Tuning a minibinder against a PTS EIIB domain

A histidine in a loop is the most distinctive residue of this site, with an arginine nearby and a helical patch of leucines and methionines beyond. The target is a PTS EIIB type-4 domain-containing protein from an Erysipelotrichaceae bacterium. All structures and outcomes here are computed, and none has been measured.

Target sequence: MRDIVYIRLDDRLVHGQIVAVWLNDMKCDVLCVIDDKAATNSLQQMLLRMAVPKSTNFELLTVEEGAKYLLEEIDEKIFLIVGEIETITRLVDLGVPIKEVNLGNLGNRSDRKQYTKAIWLSDTEKQEIEKLVARDIEVNVHLVPNEKKFSALEALK

Starting binder, 85 residues: DRERRERRRRARRLRREIERLFAQLEELIEEADEEDREKLRAIISEVRAALRRVPEGDVENLEIFVDFLEYAVDDYREELERARQ

At the start, the binder's helix 2 lies against the target's M46, L47 and M50, while helix 3 meets the target's N41, L43, L47, R12 and H15. Every replacement is in the binder, and each variant is built on and compared with the best design so far.

What happens with I to Y at position 64 and Y to E at position 71, both in helix 3?

Prediction: Binding weakens. The binder's I64 rests on the target's L43 and its Y71 on the target's R12, but the variant cannot be placed reliably. Crowding at 64 or losing the ring at 71 could be responsible.

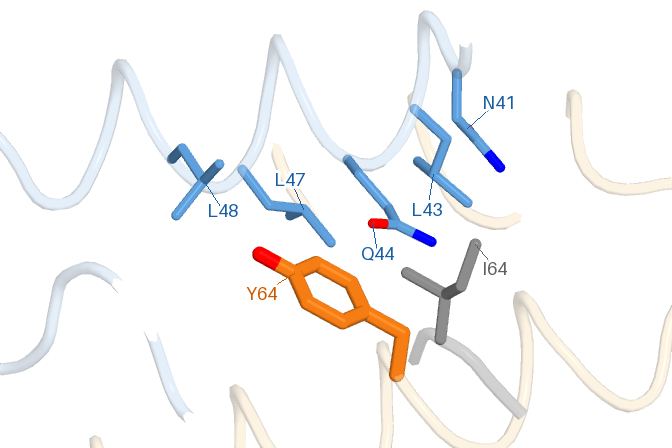
I to Y at position 64 near the target's N41, L43 and L47, with the old side chain gray, the new one orange and target residues blue. These views use one predicted model apiece and draw its polar contacts as dashes; some don't hold up in repeat predictions, and the text doesn't count them.

How does E to A at position 78, in helix 3, fare?

Prediction: Computed binding hardly moves. The glutamate only grazes the target's Q17 and alanine makes no lasting contact, so little seems at stake. The starting design stays.

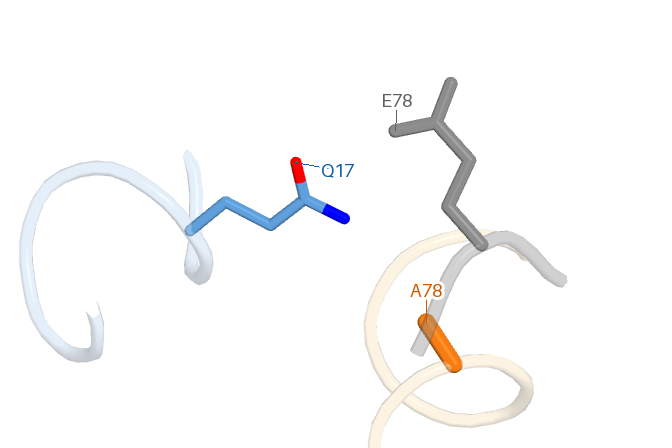
E to A at position 78, with the target's Q17.

What about I to M at position 43, in helix 2?

Prediction: The modelled interaction gets stronger. Isoleucine has no stable contact with the target, whereas methionine lies against the target's M50. Its longer, flexible side chain probably reaches nonpolar surface that the branched one cannot. This replacement is carried forward.

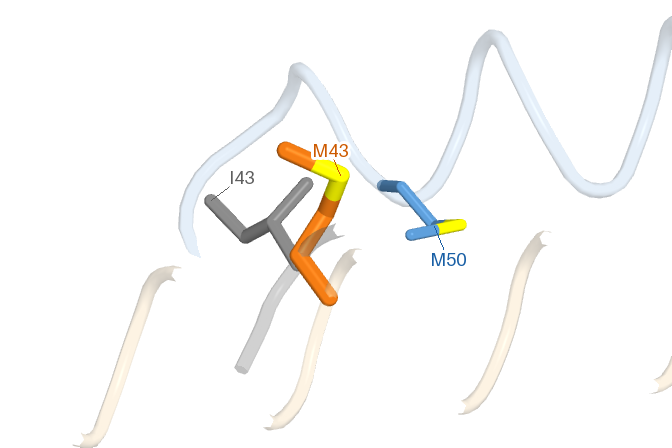
I to M at position 43, with the target's M50.

What follows from Y to F at position 71 with D to K at position 75?

Prediction: The variant comes out about level and is set aside. In the best design so far, Y71 leans on the target's H15; phenylalanine adds the target's G16, V19 and A51. Lysine gives up the aspartate's hydrogen bond to the target's G16 backbone. The binder's F65 and F68 gain packing while its I64 leaves the target's L43, so gains and losses may cancel.

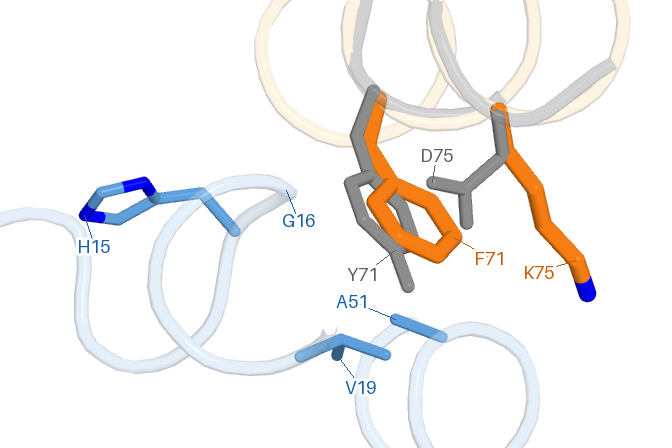
Y to F at position 71 and D to K at position 75, with the old binder laid onto the new pose by the target's H15, G16, V19 and A51.

And N to L at position 61 with Y to Q at position 71, both in helix 3?

Prediction: This pair falls far behind in the prediction. The binder's N61 hydrogen-bonds to the target's N41 and touches the target's L43, while Y71 lies on the target's H15. Leucine cannot form that bond and glutamine has no ring, but with no trustworthy pose their effects cannot be separated.

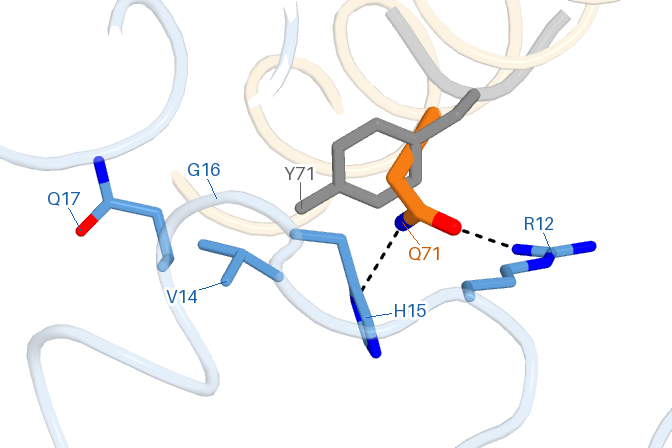
Y to Q at position 71, near the target's R12, H15 and G16.

What comes of A to L at position 32, in a loop, with F to L at position 65, in helix 3?

Prediction: Computed binding goes up sharply, and both replacements are kept. F65 packs against the target's L43, and leucine meets both that residue and the target's L47, although the binder's V47 and A50 lose their contacts. Leucine may nest better between the two target leucines than a flat ring does. Neither residue at 32 holds a contact, but an effect through the binder's fold remains possible.

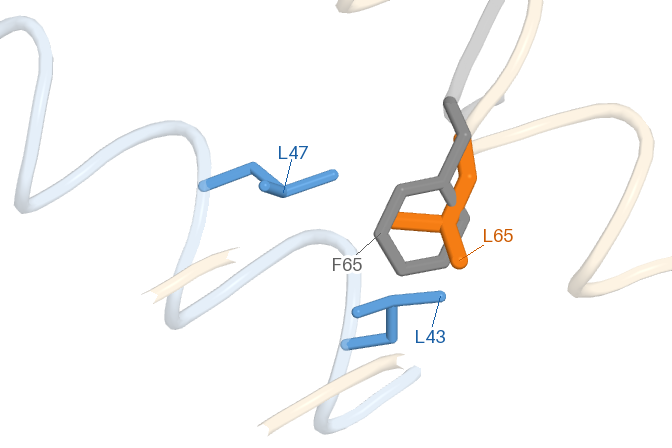
F to L at position 65, with the target's L43 and L47.

How do E to Q at position 17, in helix 1, and D to N at position 75 fare?

Prediction: The variant is predicted to bind more weakly. D75 now forms a salt bridge with the target's R12, which neutral asparagine loses, and new contacts from the binder's Y71 to the target's H15 apparently do not compensate. Position 17 stays off the interface. The lost charge is a plausible cause, though lysine at 75 was tolerated in an earlier pairing.

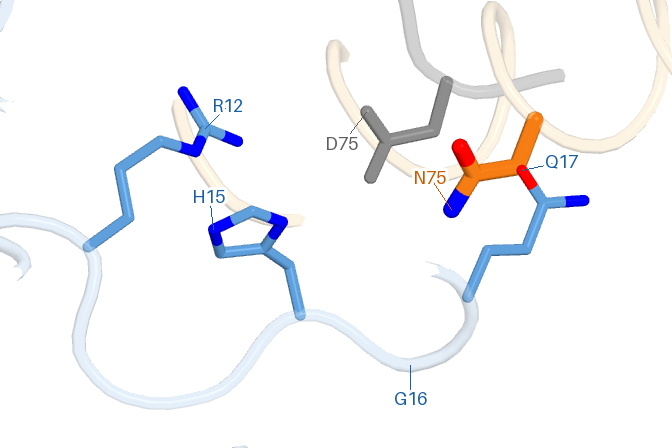
D to N at position 75, near the target's R12, H15 and G16.

What about N to S at position 61 with F to L at position 68, in helix 3?

Prediction: The modelled interaction gets much weaker, and no dependable pose emerges. Serine may be too short to take over N61's bond to the target's N41, and leucine may cover less of the target's L47 and M50 than F68 does.

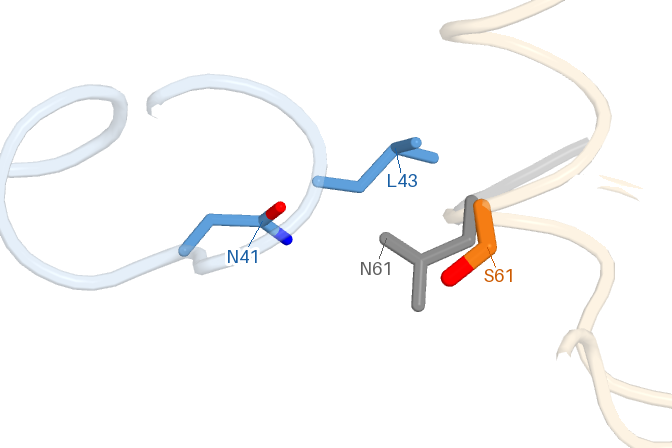
N to S at position 61 near the target's N41 and L43, with the variant laid onto the earlier design's pose.

What happens with E to G at position 60 and L to A at position 65, both in helix 3?

Prediction: Computed binding drops steeply. L65 spans the target's L43 and L47, whereas alanine only brushes the latter. The binder shifts, gaining a contact at its V47 but losing packing at its E46 and I64 and the D75 salt bridge. Alanine probably leaves a gap, and glycine, though it has no contact, may loosen the helix.

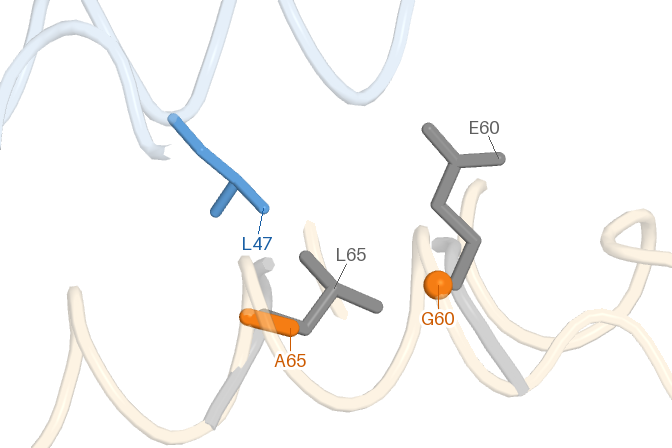
L to A at position 65 and E to G at position 60, with the old binder laid onto the new pose by the target's L47.

What does N to G at position 61 do alone?

Prediction: It is predicted to weaken binding. The hydrogen bond to the target's N41 disappears, and packing against the target's L43 fades to a slight touch. This single replacement suggests that the asparagine itself matters, though glycine's flexibility could add to the cost.

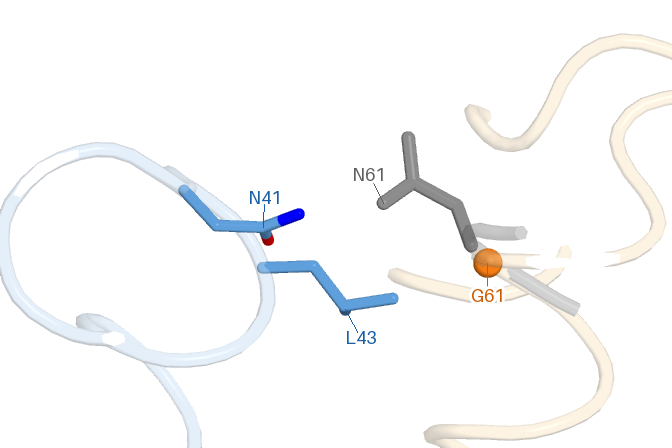
N to G at position 61, with the target's N41 and L43.

How do Y to W at position 71 and A to S at position 72, in helix 3, fare?

Prediction: The pair comes out ahead in the prediction and is carried forward. Tyrosine here rests on the target's R12, while tryptophan covers both R12 and H15. Serine skims the target's H15, where alanine had no lasting contact, and the binder's D75 gains a hydrogen bond to that histidine. A broad ring suits the flat faces of arginine and histidine, but serine may share the credit.

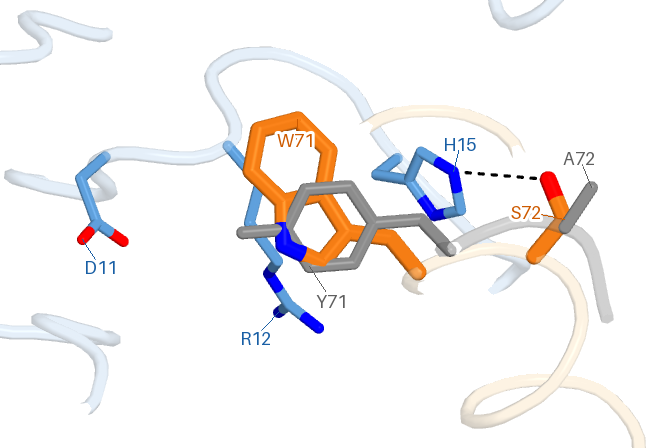
Y to W at position 71 and A to S at position 72, with the target's D11, R12 and H15.

What about R to Q at position 13, in helix 1?

Prediction: Binding stays much the same. Neither side chain engages the target, so this charge seems dispensable. The replacement is not kept.

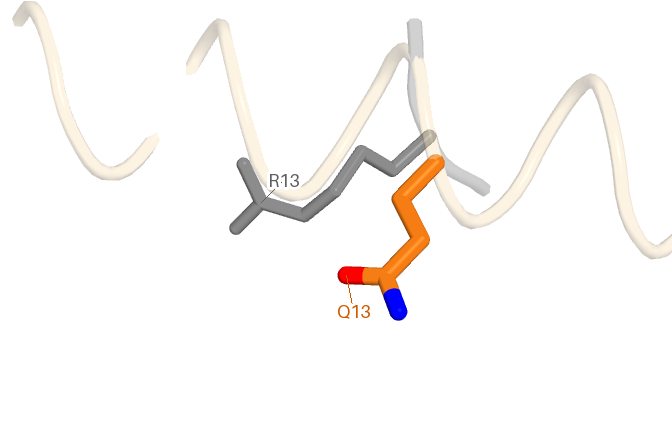
R to Q at position 13, with no target residue close enough to draw.

And G to N at position 57, in a loop?

Prediction: The modelled interaction is essentially unchanged. Asparagine, like glycine, makes no lasting target contact, and the glycine stays.

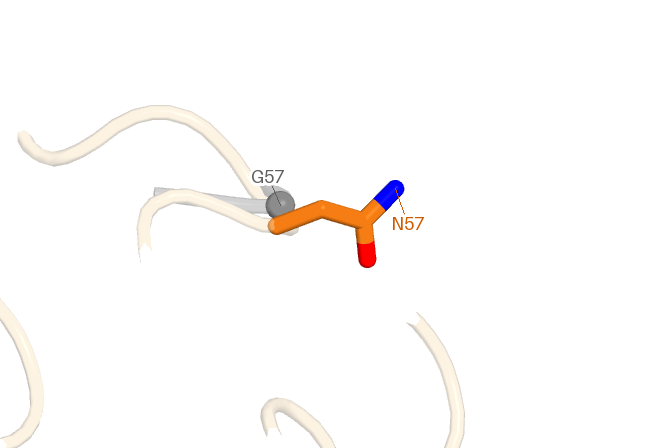
G to N at position 57, with no target residue within drawing range.

What follows from L to W at position 65?

Prediction: The variant is predicted to bind far more weakly. Leucine fits against the target's L43 and L47, while the tryptophan variant finds no convincing pose. The double ring is probably too bulky for this space.

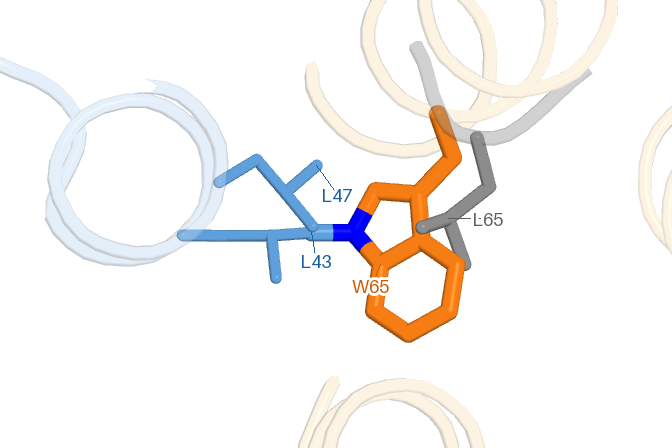
L to W at position 65, with the target's L43 and L47.

What does V to D at position 66, in helix 3, do?

Prediction: Computed binding holds level. Although next to the binder's L65, this position makes no stable target contact with either residue, which may be why it tolerates a charge. Valine is retained.

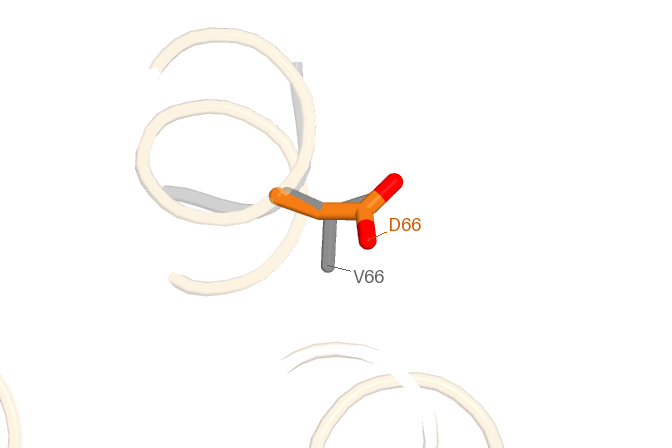
V to D at position 66, with no target residue near enough to show.

How do E to A at position 3, in helix 1, and A to Y at position 83, in helix 3, fare?

Prediction: They make no real difference and are left out. Both lie near the ends of the chain, off the interface before and after.

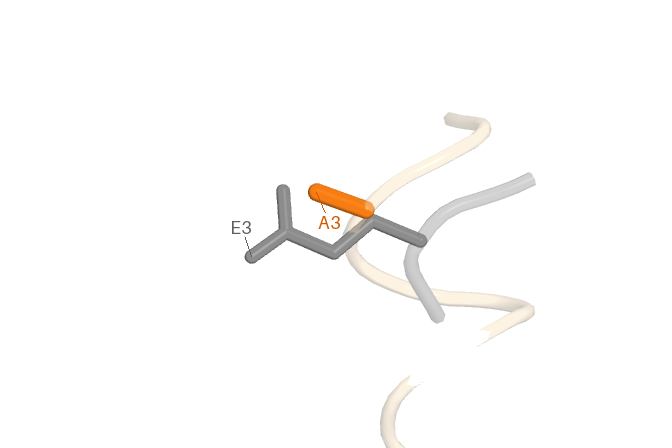
E to A at position 3, with no target residue close enough to draw.

What about E to A at position 3 with L to F at position 51, in helix 2?

Prediction: The variant comes out roughly even and is not adopted. Neither position holds a target contact. The binder's V47 picks up the target's M50, while its L65 loses the target's L47 and its W71 the target's H15. These contacts do not explain the level outcome.

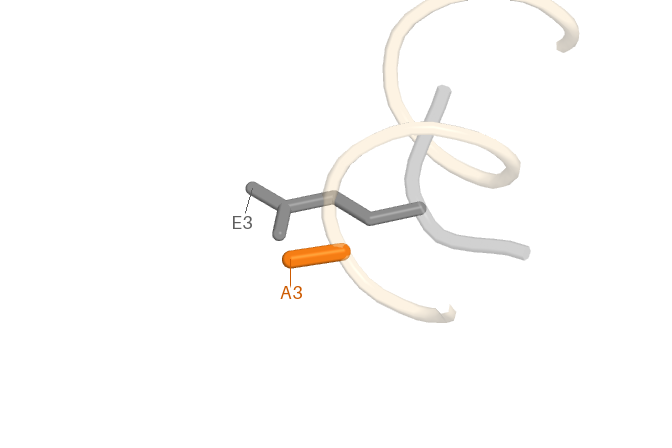
E to A at position 3, with no target residue within drawing range.

Which design is best overall?

It carries A to L at position 32, I to M at position 43, F to L at position 65, Y to W at position 71 and A to S at position 72. It is predicted to bind far more tightly than the start, with a confidently modelled interface.

Final binder: DRERRERRRRARRLRREIERLFAQLEELIEELDEEDREKLRAMISEVRAALRRVPEGDVENLEILVDFLEWSVDDYREELERARQ

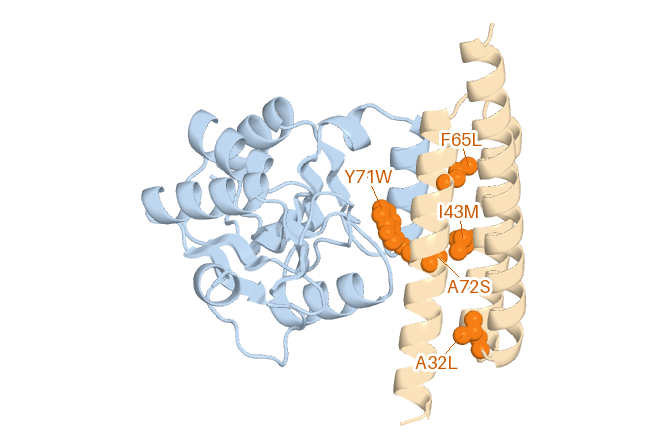
The final complex, with the target pale blue, the binder pale orange and side chains that differ from the start as orange spheres.

What does this target want from a binder?

The predictions favor nonpolar side chains of matched size over the target's L43, L47 and M50: methionine at binder position 43, isoleucine at 64, leucine at 65 and phenylalanine at 68, with the binder's E46 also touching M50. They favor asparagine at 61 to hydrogen-bond with the target's N41, and an aromatic ring at 71 against the target's R12 and H15, best as tryptophan beside serine at 72. Aspartate at 75 supplies hydrogen bonds to the target's H15 and G16 backbone, though it may not be essential.

They disfavor tryptophan at 65 and glycine at 61. On the less certain evidence of paired replacements, they also disfavor leucine or serine at 61, tyrosine at 64, alanine at 65, leucine at 68, glutamate or glutamine at 71, and asparagine at 75. Variants that change only positions away from the interface leave predicted binding about where it was.